Stepwise mutation of a nanobody against ribonuclease VapC

Target, ribonuclease VapC from Chloroflexota (possibly a single domain of the protein): MTYLVDSDWVADYLKGRPGAVTLLDRLFPDGIAISIVTFAEVCEGIYYGRDPKRNEQIFRRFLEGVIVVGISRPIARRFALIRGNLRAKGQLIPQPDLFIAATALHHRFTLLTRNAKDFERIHDLKLYQSELPAG

Starting nanobody (VHH): QVQLVESGGGLVQPGGSLRLSCAASGFTFRNYNFNWYRQVPGQGLEWVTSIIGPSRTYYADSVKGRFTVSRDNPKSTVSLQMNSLKPEDTGVYYCMAIDKTEGLTRHWGQGTQVTVSS

Folding the sequences together gives this model.
């Protein structure tokens, strides 16, 4: 099972939040990916946050164990289909989230997100059913 | 063309040691994360240990403190040092590589038998 992890989980991991560290460390053996969109969002937080040199080193170490997945033509087509469907229903979500969903669908990854409500609208998208682990 | 070949299995007495090796070929070794799994008689496939990136390691509770995983990127090998072996460590040990550059494709070795007999 391969997990696509969104920016909120990555940011919490990089900050050393115990729930995120425990969960992601458990998932690393199974395989972790992030979207290029997530990569960009995390970089923005690092470049315009506190202590960018230290946090960039922490992120580099995290990246040693993951794949960063780009947006291919098939993923872009999937994005267009999802967006059109949600627009027709009046249920649009932010475009960065739609690219993340399209990435997960194309690769058949399970999405790890703190915002399951927005992603529940997307047909066939697998969501990791997570409350934070005890401890 | 991606090939993983395990070696170093054998028969050992309880309390003994073995060093397993997994030789990898047909890919750029640094682009992979590696796992060891074992098939224990009467049980399913059990995760044992992982090495993620150059040096980040994870261990199953049943082997912590006794087993050490390492990788040698120049030699394209992953090693599993197994100390203080117990009869319950008996099984077929498999090396598994996850390709970080091709959608996390999984490649399995053929396995090597470890027997710890009392």
């Amino acid at each position: 099972m391969t997990y696509l992890v969104d920016s909120d989980w990555v940011a919490d991991y990089l900050k050393g939040r115990p729930g995120a560290v425990t969960l992601l460390d458990r998932l690393f053996p199974d395989g972790i990916a992030i979207s290029i969109v997530t990569f960009a969002e995390v970089c923005e937080g690092i470049y315009y946050g506190r202590d960018p040199k230290r946090n960039e080193q922490i992120f580099r170490r995290f990246l040693e164990g993951v794949i960063v997945v780009g947006i291919s033509r098939p993923i872009a087509r999937r994005f267009a289909l999802i967006r059109g469907n949600l627009r027709a229903k009046g249920q649009l979500i932010p475009q960065p989230d739609l690219f993340i969903a399209a990435t997960a669908l194309h690769h058949r990854f399970t999405l790890l997100t703190r915002n399951a409500k927005d992603f529940e609208r997307i047909h066939d998208l697998k969501l990791y059913q997570s409350e934070l682990p005890a401890g | 063309q991606v090939q993983l070949v395990e070696s170093g299995g054998g028969l050992v007495q309880p309390g003994g040691s073995l060093r397993l090796s997994c030789a990898a070929s047909g890919f750029t070794f640094r682009n992979y994360n590696f796992n060891w799994y074992r098939q224990v008689p009467g049980q399913g496939l059990e995760w044992v240990t992982s090495i993620i990136g150059p040096s980040r390691t994870y261990y199953a509770d049943s082997v912590k403190g006794r087993f050490t995983v390492s990788r040698d990127n120049p030699k394209s090998t992953v090693s599993l040092q197994m100390n203080s072996l117990k009869p319950e460590d008996t099984g077929v040990y498999y090396c598994m590589a996850i390709d970080k550059t091709e959608g996390l494709t999984r490649h399995w070795g053929q396995g090597t038998q470890v027997t710890v007999s009392s």

The site on the target centred on the helical residues D25, F28, P29 and D30 and on a second helical stretch bearing R61, E64 and G65, with the strand residues T2 and I67 alongside. It thus offered a small nonpolar patch among charged side chains and accessible backbone groups. Numbering is sequential along each chain and follows no antibody scheme. Below, target residues are labelled as such, and all others belong to the nanobody.

In the starting design, framework W47 and the CDR2 residues S50, I52, P54 and Y58 lay against this surface, with Y58 also hydrogen-bonded to target D25. L104 in CDR3 covered target T2 and I67, while N33, R56, K100 and R106 formed hydrogen bonds to the target backbone. All structures were generated by a model, and all effects on binding were predicted from those structures rather than measured. Each step mutated the working design, meaning the best design up to that point, and was compared with it.

(1) R56N, in CDR2, was predicted to bind far more weakly and was discarded. R56 had hydrogen-bonded to the backbone of target R61, despite the proximity of two positive charges. With asparagine, the nanobody could not be placed reliably on the target. The reach of arginine may have mattered more than any repulsion it incurred.

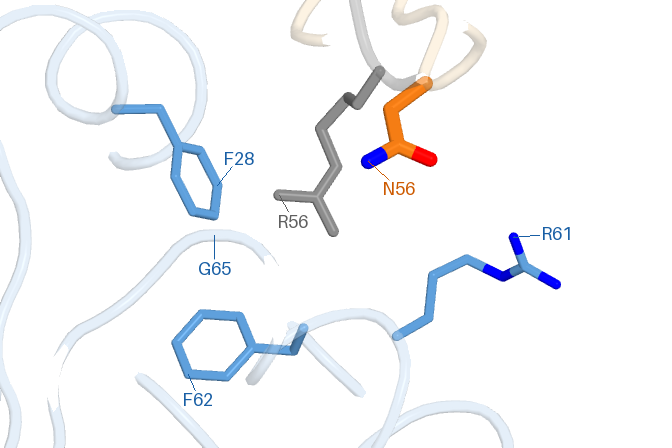
R56N beside target F28, R61, F62 and G65, with the old side chain in gray, the new one in orange and target residues in blue. Dashes in these pictures mark polar contacts in a single prediction; a bond that most other predictions lack is treated as absent in the text.

(2) I52V, in CDR2, left predicted affinity about the same. Valine rested on target F28 and G65 just as isoleucine had, which suggested that a branched nonpolar side chain one carbon smaller could cover the same patch. With nothing gained, the working design retained I52.

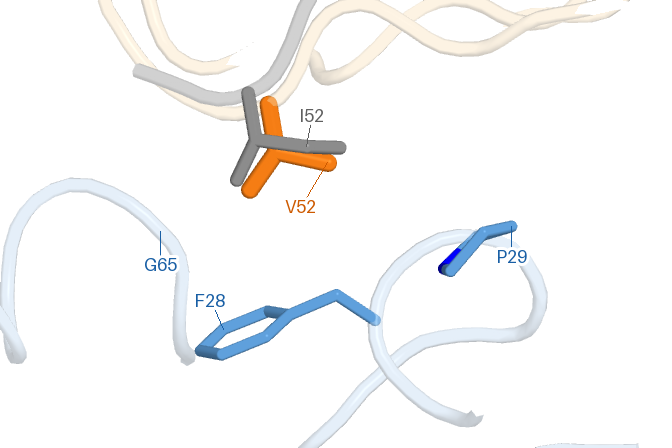
I52V with target F28, P29 and G65.

(3) I52K/R106F underperformed severely in silico and was dropped. The pair put a charge where I52 had covered target F28 and G65, and removed the CDR3 arginine that had hydrogen-bonded to the backbone of target D30. No dependable binding mode emerged. Either change could plausibly have disrupted the interface, and their effects were not separated.

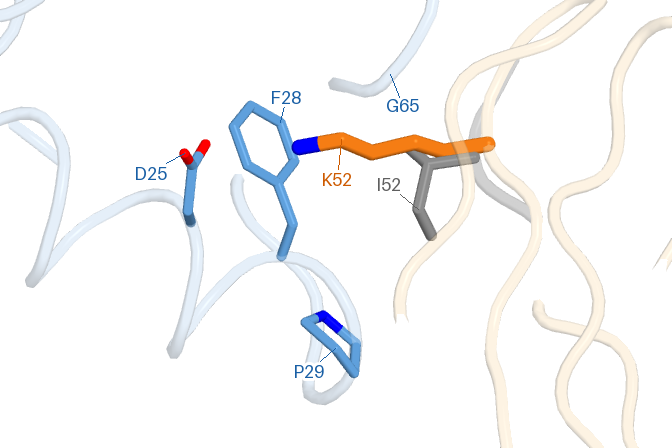
I52K laid onto the earlier design's pose, near target D25, F28, P29 and G65.

(4) Predicted affinity decreased with Y58F/G103L, and neither mutation was kept. In CDR2, F58 still lay against target D25 and F28 but lacked the hydroxyl for the hydrogen bond to that aspartate. In CDR3, G103 had only grazed target I67 and F109, whereas leucine reached target V69 and H107. The cost could have come from the lost hydroxyl, from replacing a flexible loop glycine, or from both.

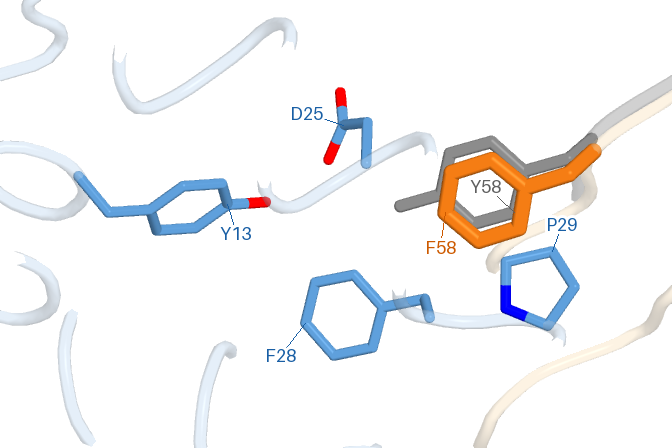
Y58F with target Y13, D25, F28 and P29.

(5) N35F, in CDR1, made the nanobody much less likely to bind, by the model, and was rejected. N35 had made only marginal contact with target P29, and the variant had no well-defined position on the target. A lightly engaged residue need not have empty space around it, and a phenyl ring may have been too bulky here.

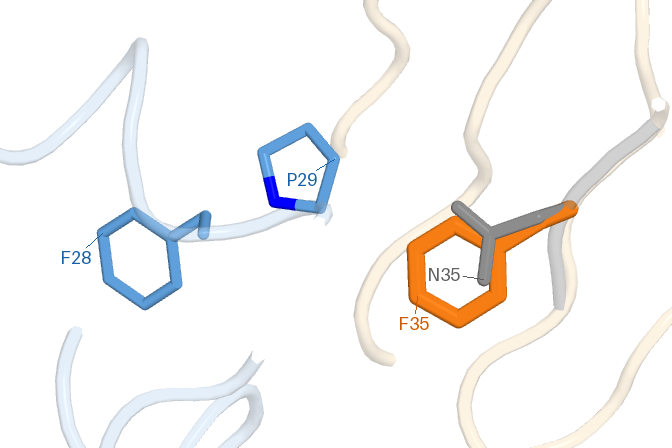
N35F superimposed on the earlier design's pose, with target F28 and P29.

(6) Y58R was predicted to be very harmful, so tyrosine stayed. Y58 had both hydrogen-bonded to target D25 and leaned on target D25 and F28. Although arginine could in principle have paired with the aspartate, the model found no convincing complex. A flexible, charged side chain was probably a poor substitute for the packing surface of the ring.

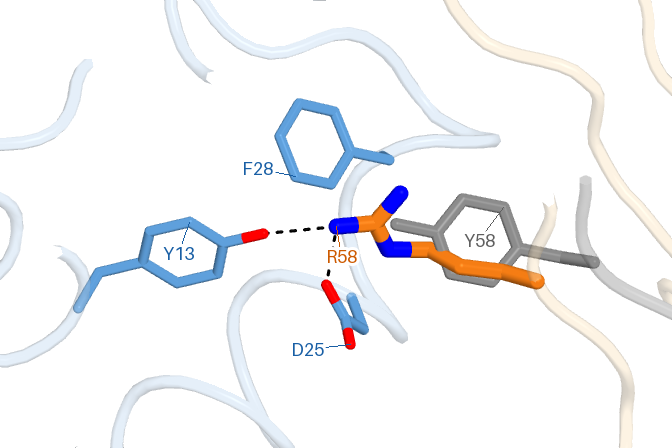
Y58R near target Y13, D25 and F28.

(7) S55D/I98L was predicted to bind more tightly and became the working design. In CDR2, S55 had lacked a consistent target contact, and D55 sat near the like charge of target E64. In CDR3, I98 had brushed target P29 and D30, and L98 extended this faint contact to target F28 and G31. These contacts did not explain the gain, and neither mutation was tested alone.

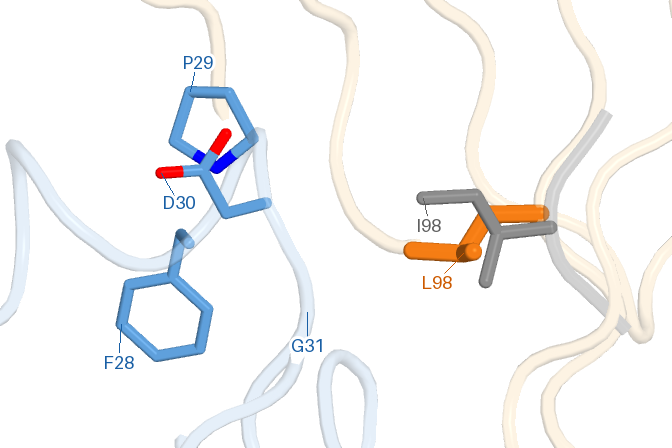
I98L with target F28, P29, D30 and G31.

(8) S50R, in CDR2, sharply decreased predicted affinity and was not retained. The small serine had sat against target P29, whereas the arginine variant could not be docked with any certainty. A long, charged side chain was probably hard to accommodate against this nonpolar part of the site.

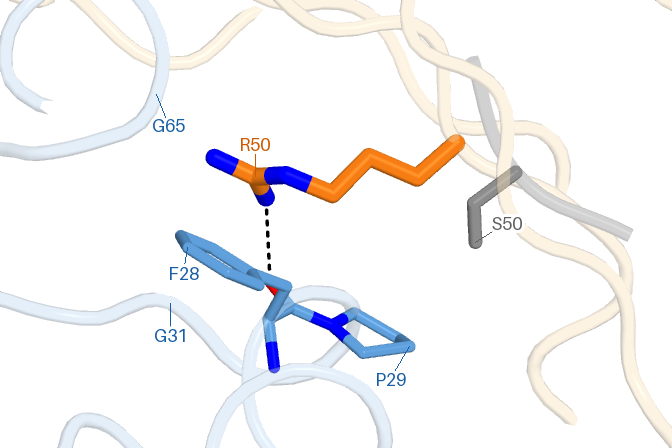
S50R beside target F28, P29, G31 and G65.

(9) Y58H underperformed the working design by a wide margin in silico and was set aside. Histidine still touched target D25 but lost both the hydrogen bond to it and the contact with target F28. Elsewhere, R56 lost its bond to the backbone of target R61, and D55 no longer lay near target E64. The smaller, more polar ring may therefore have altered how CDR2 was seated.

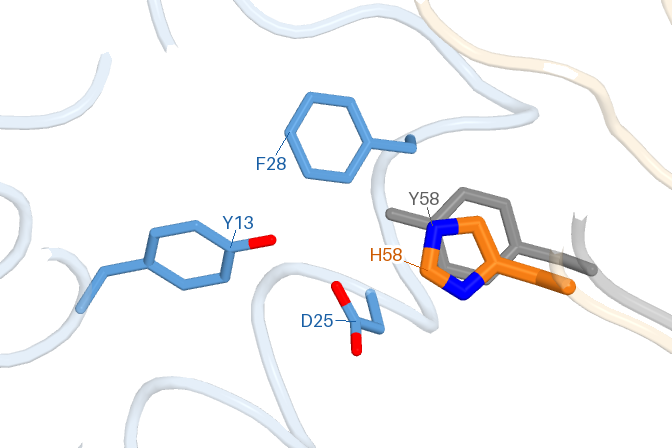
Y58H with target Y13, D25 and F28.

(10) N35W/P54L was predicted to bind far more weakly and was discarded. N35 had lightly touched target P29, and P54 in CDR2 had rested on target E64; no trustworthy contacts could be assigned to their replacements. The result agreed with step 5 in suggesting little room for an aromatic at position 35, although losing the conformational restraint of proline could also have contributed.

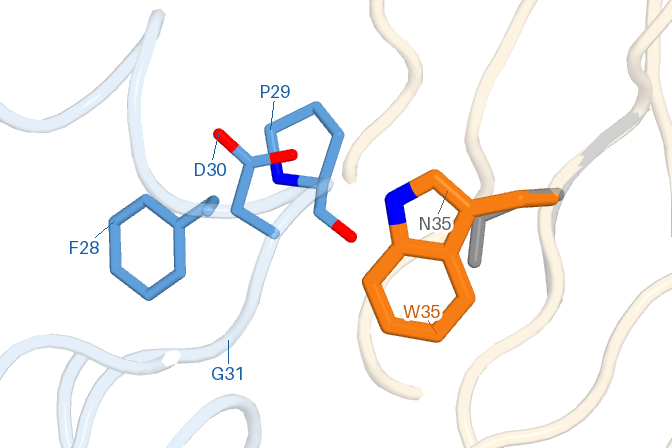
N35W laid onto the earlier design's pose, beside target F28, P29, D30 and G31.

(11) Y58L increased predicted affinity and was carried forward. Leucine stayed against target D25 while giving up the hydrogen bond and the contact with target F28. Meanwhile, R56 exchanged its bond to the backbone of target R61 for one to target Y13. The hydrogen bond at position 58 was thus dispensable in this design, and a compact nonpolar side chain may have let the loop settle more favorably.

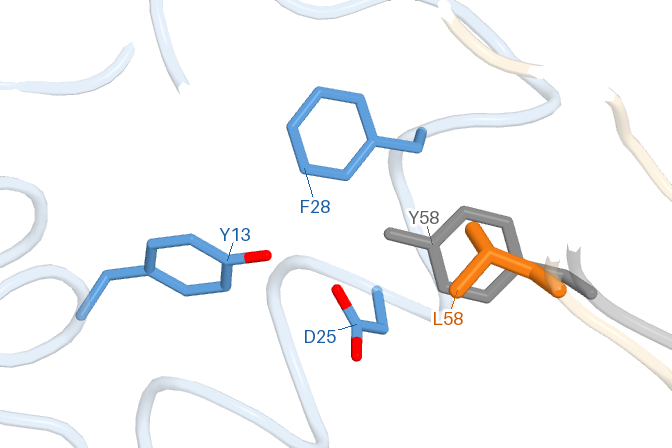
Y58L near target Y13, D25 and F28.

(12) With L58S, the nanobody was far less likely to bind, by the model, and leucine was retained. Serine made no persistent target contact where leucine had met target D25. Together with the arginine and histidine variants, this suggested that position 58 needed a substantial nonpolar surface, and that small size alone was no advantage.

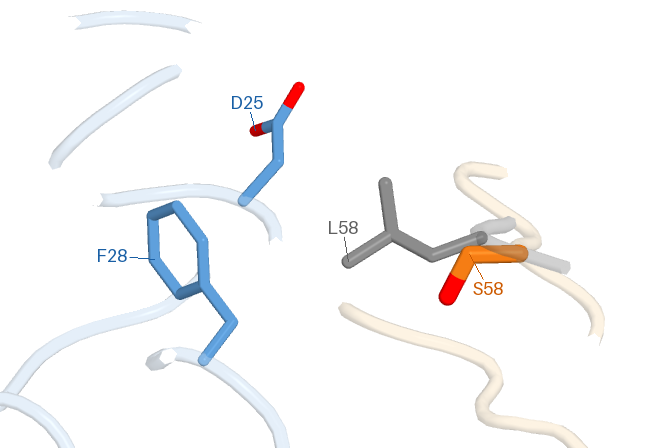
L58S with target D25 and F28.

(13) N33Y, in CDR1, was predicted to be strongly harmful and was rejected. N33 had hydrogen-bonded to the backbone of target G65, and the tyrosine variant yielded no reliable complex. Because glycine has no side chain, a partner can approach its backbone closely, and a short amide probably fitted this spot where a large ring could not.

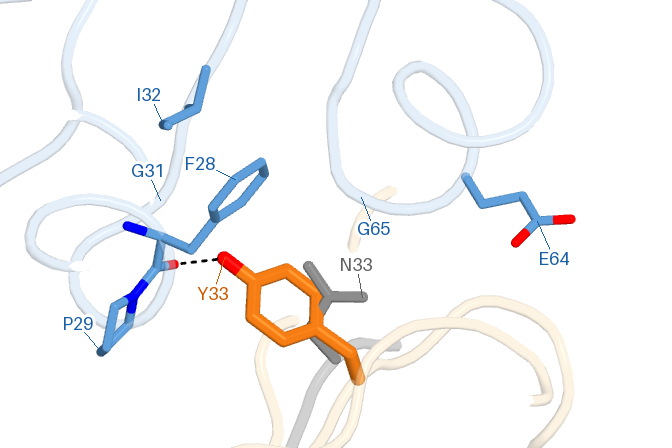
N33Y among target F28, P29, G31, I32, E64 and G65.

(14) Predicted affinity decreased steeply with G53I/R106I, leaving the working design unchanged. G53 in CDR2 had skimmed target E64 and G65, while R106 by this stage lay against target M1 and hydrogen-bonded to the backbone of target M1 and D30. The placement of the variant was uncertain. An isoleucine side chain could not supply those bonds and might have crowded position 53, but the loss could not be assigned to either mutation.

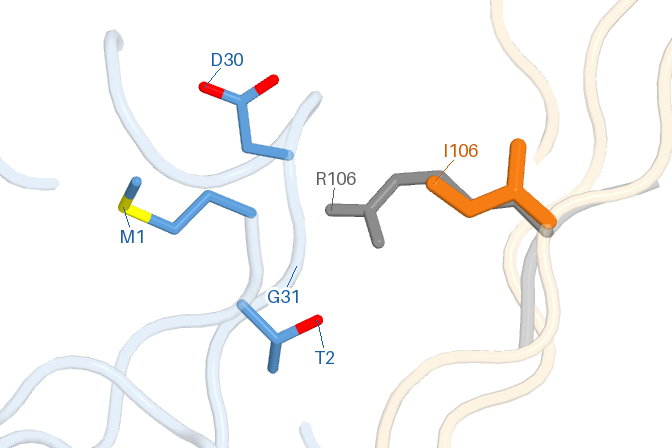
R106I superimposed on the earlier design's pose, with target M1, T2, D30 and G31.

(15) S50I outperformed the working design in silico and was adopted. S50 had by then only a glancing contact with target P29, whereas isoleucine packed against target F28. Given the result with arginine in step 8, the position appeared to accept extra volume when it was compact and nonpolar, matching the phenyl ring opposite.

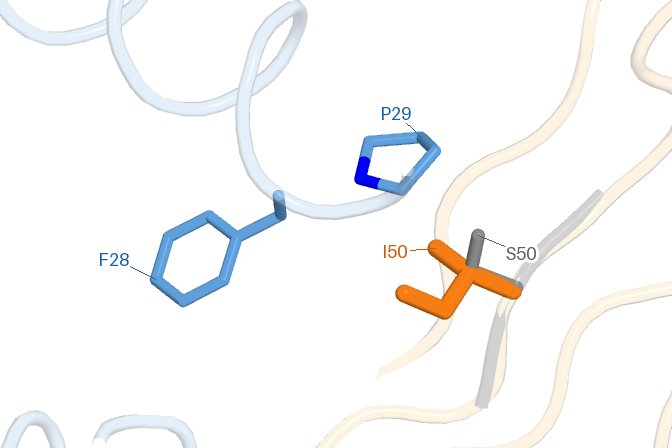
S50I beside target F28 and P29.

(16) K100L, in CDR3, was predicted to be harmless but of no clear benefit, and lysine was kept. K100 had hydrogen-bonded to the backbone of target E64 and rested on target G65. Leucine lost the bond and lay against target G65 and V66, so the added nonpolar contact may have roughly offset the lost polar one.

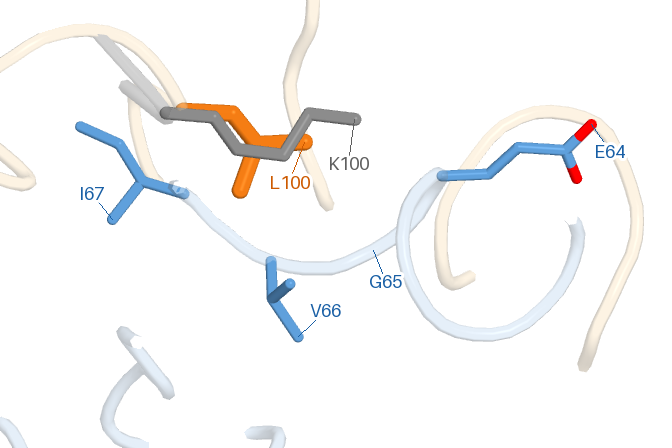
K100L with target E64, G65, V66 and I67.

The best design overall was the one obtained in step 15. It carried S50I/S55D/Y58L/I98L and was predicted to bind far more tightly than the starting nanobody, with a confidently modelled interface.

Final design: QVQLVESGGGLVQPGGSLRLSCAASGFTFRNYNFNWYRQVPGQGLEWVTIIIGPDRTLYADSVKGRFTVSRDNPKSTVSLQMNSLKPEDTGVYYCMALDKTEGLTRHWGQGTQVTVSS

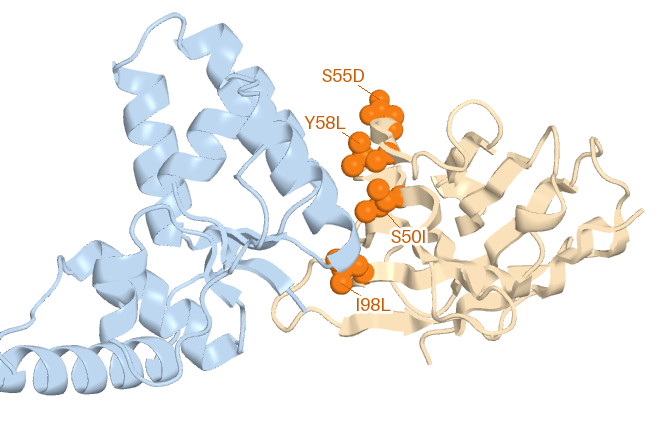
The whole final complex, with the target in pale blue, the nanobody in pale orange and the side chains of S50I/S55D/Y58L/I98L as orange spheres.

Taken together, the predictions favored a binder that covered target F28 and P29 with nonpolar side chains. In the final model, W47 lay on target P29, I50 and I52 on target F28, and L58 against the adjacent target D25. Medium-sized aliphatic residues suited these CDR2 positions: isoleucine at 50, isoleucine or valine at 52, and leucine at 58. P54 on target E64 and L104 on target T2 and I67 extended the packing, although their individual contributions were not tested.

Around this core, the favored design made polar contacts, many of them to the target backbone. The short amides of N33 and N35 bonded to the backbone of target G65 and P29, respectively, and R106 to that of target M1 and D30. A long arginine was preferred to asparagine at 56, where it finally reached target Y13 and F28. D55 formed a salt bridge with target R61 in the final model, but its value was never separated from that of L98. Position 100 accepted either lysine or leucine.

The predictions argued against aromatic residues at 33 and 35, arginine at 50, and arginine, histidine or serine at 58. Lysine at 52 and replacements of G53, P54, G103 or R106 were disfavored only within double mutants, so those cautions were less certain. Overall, the model favored compact nonpolar side chains over the centre of the site, with the short amides of CDR1 and the arginine at 56 left in place.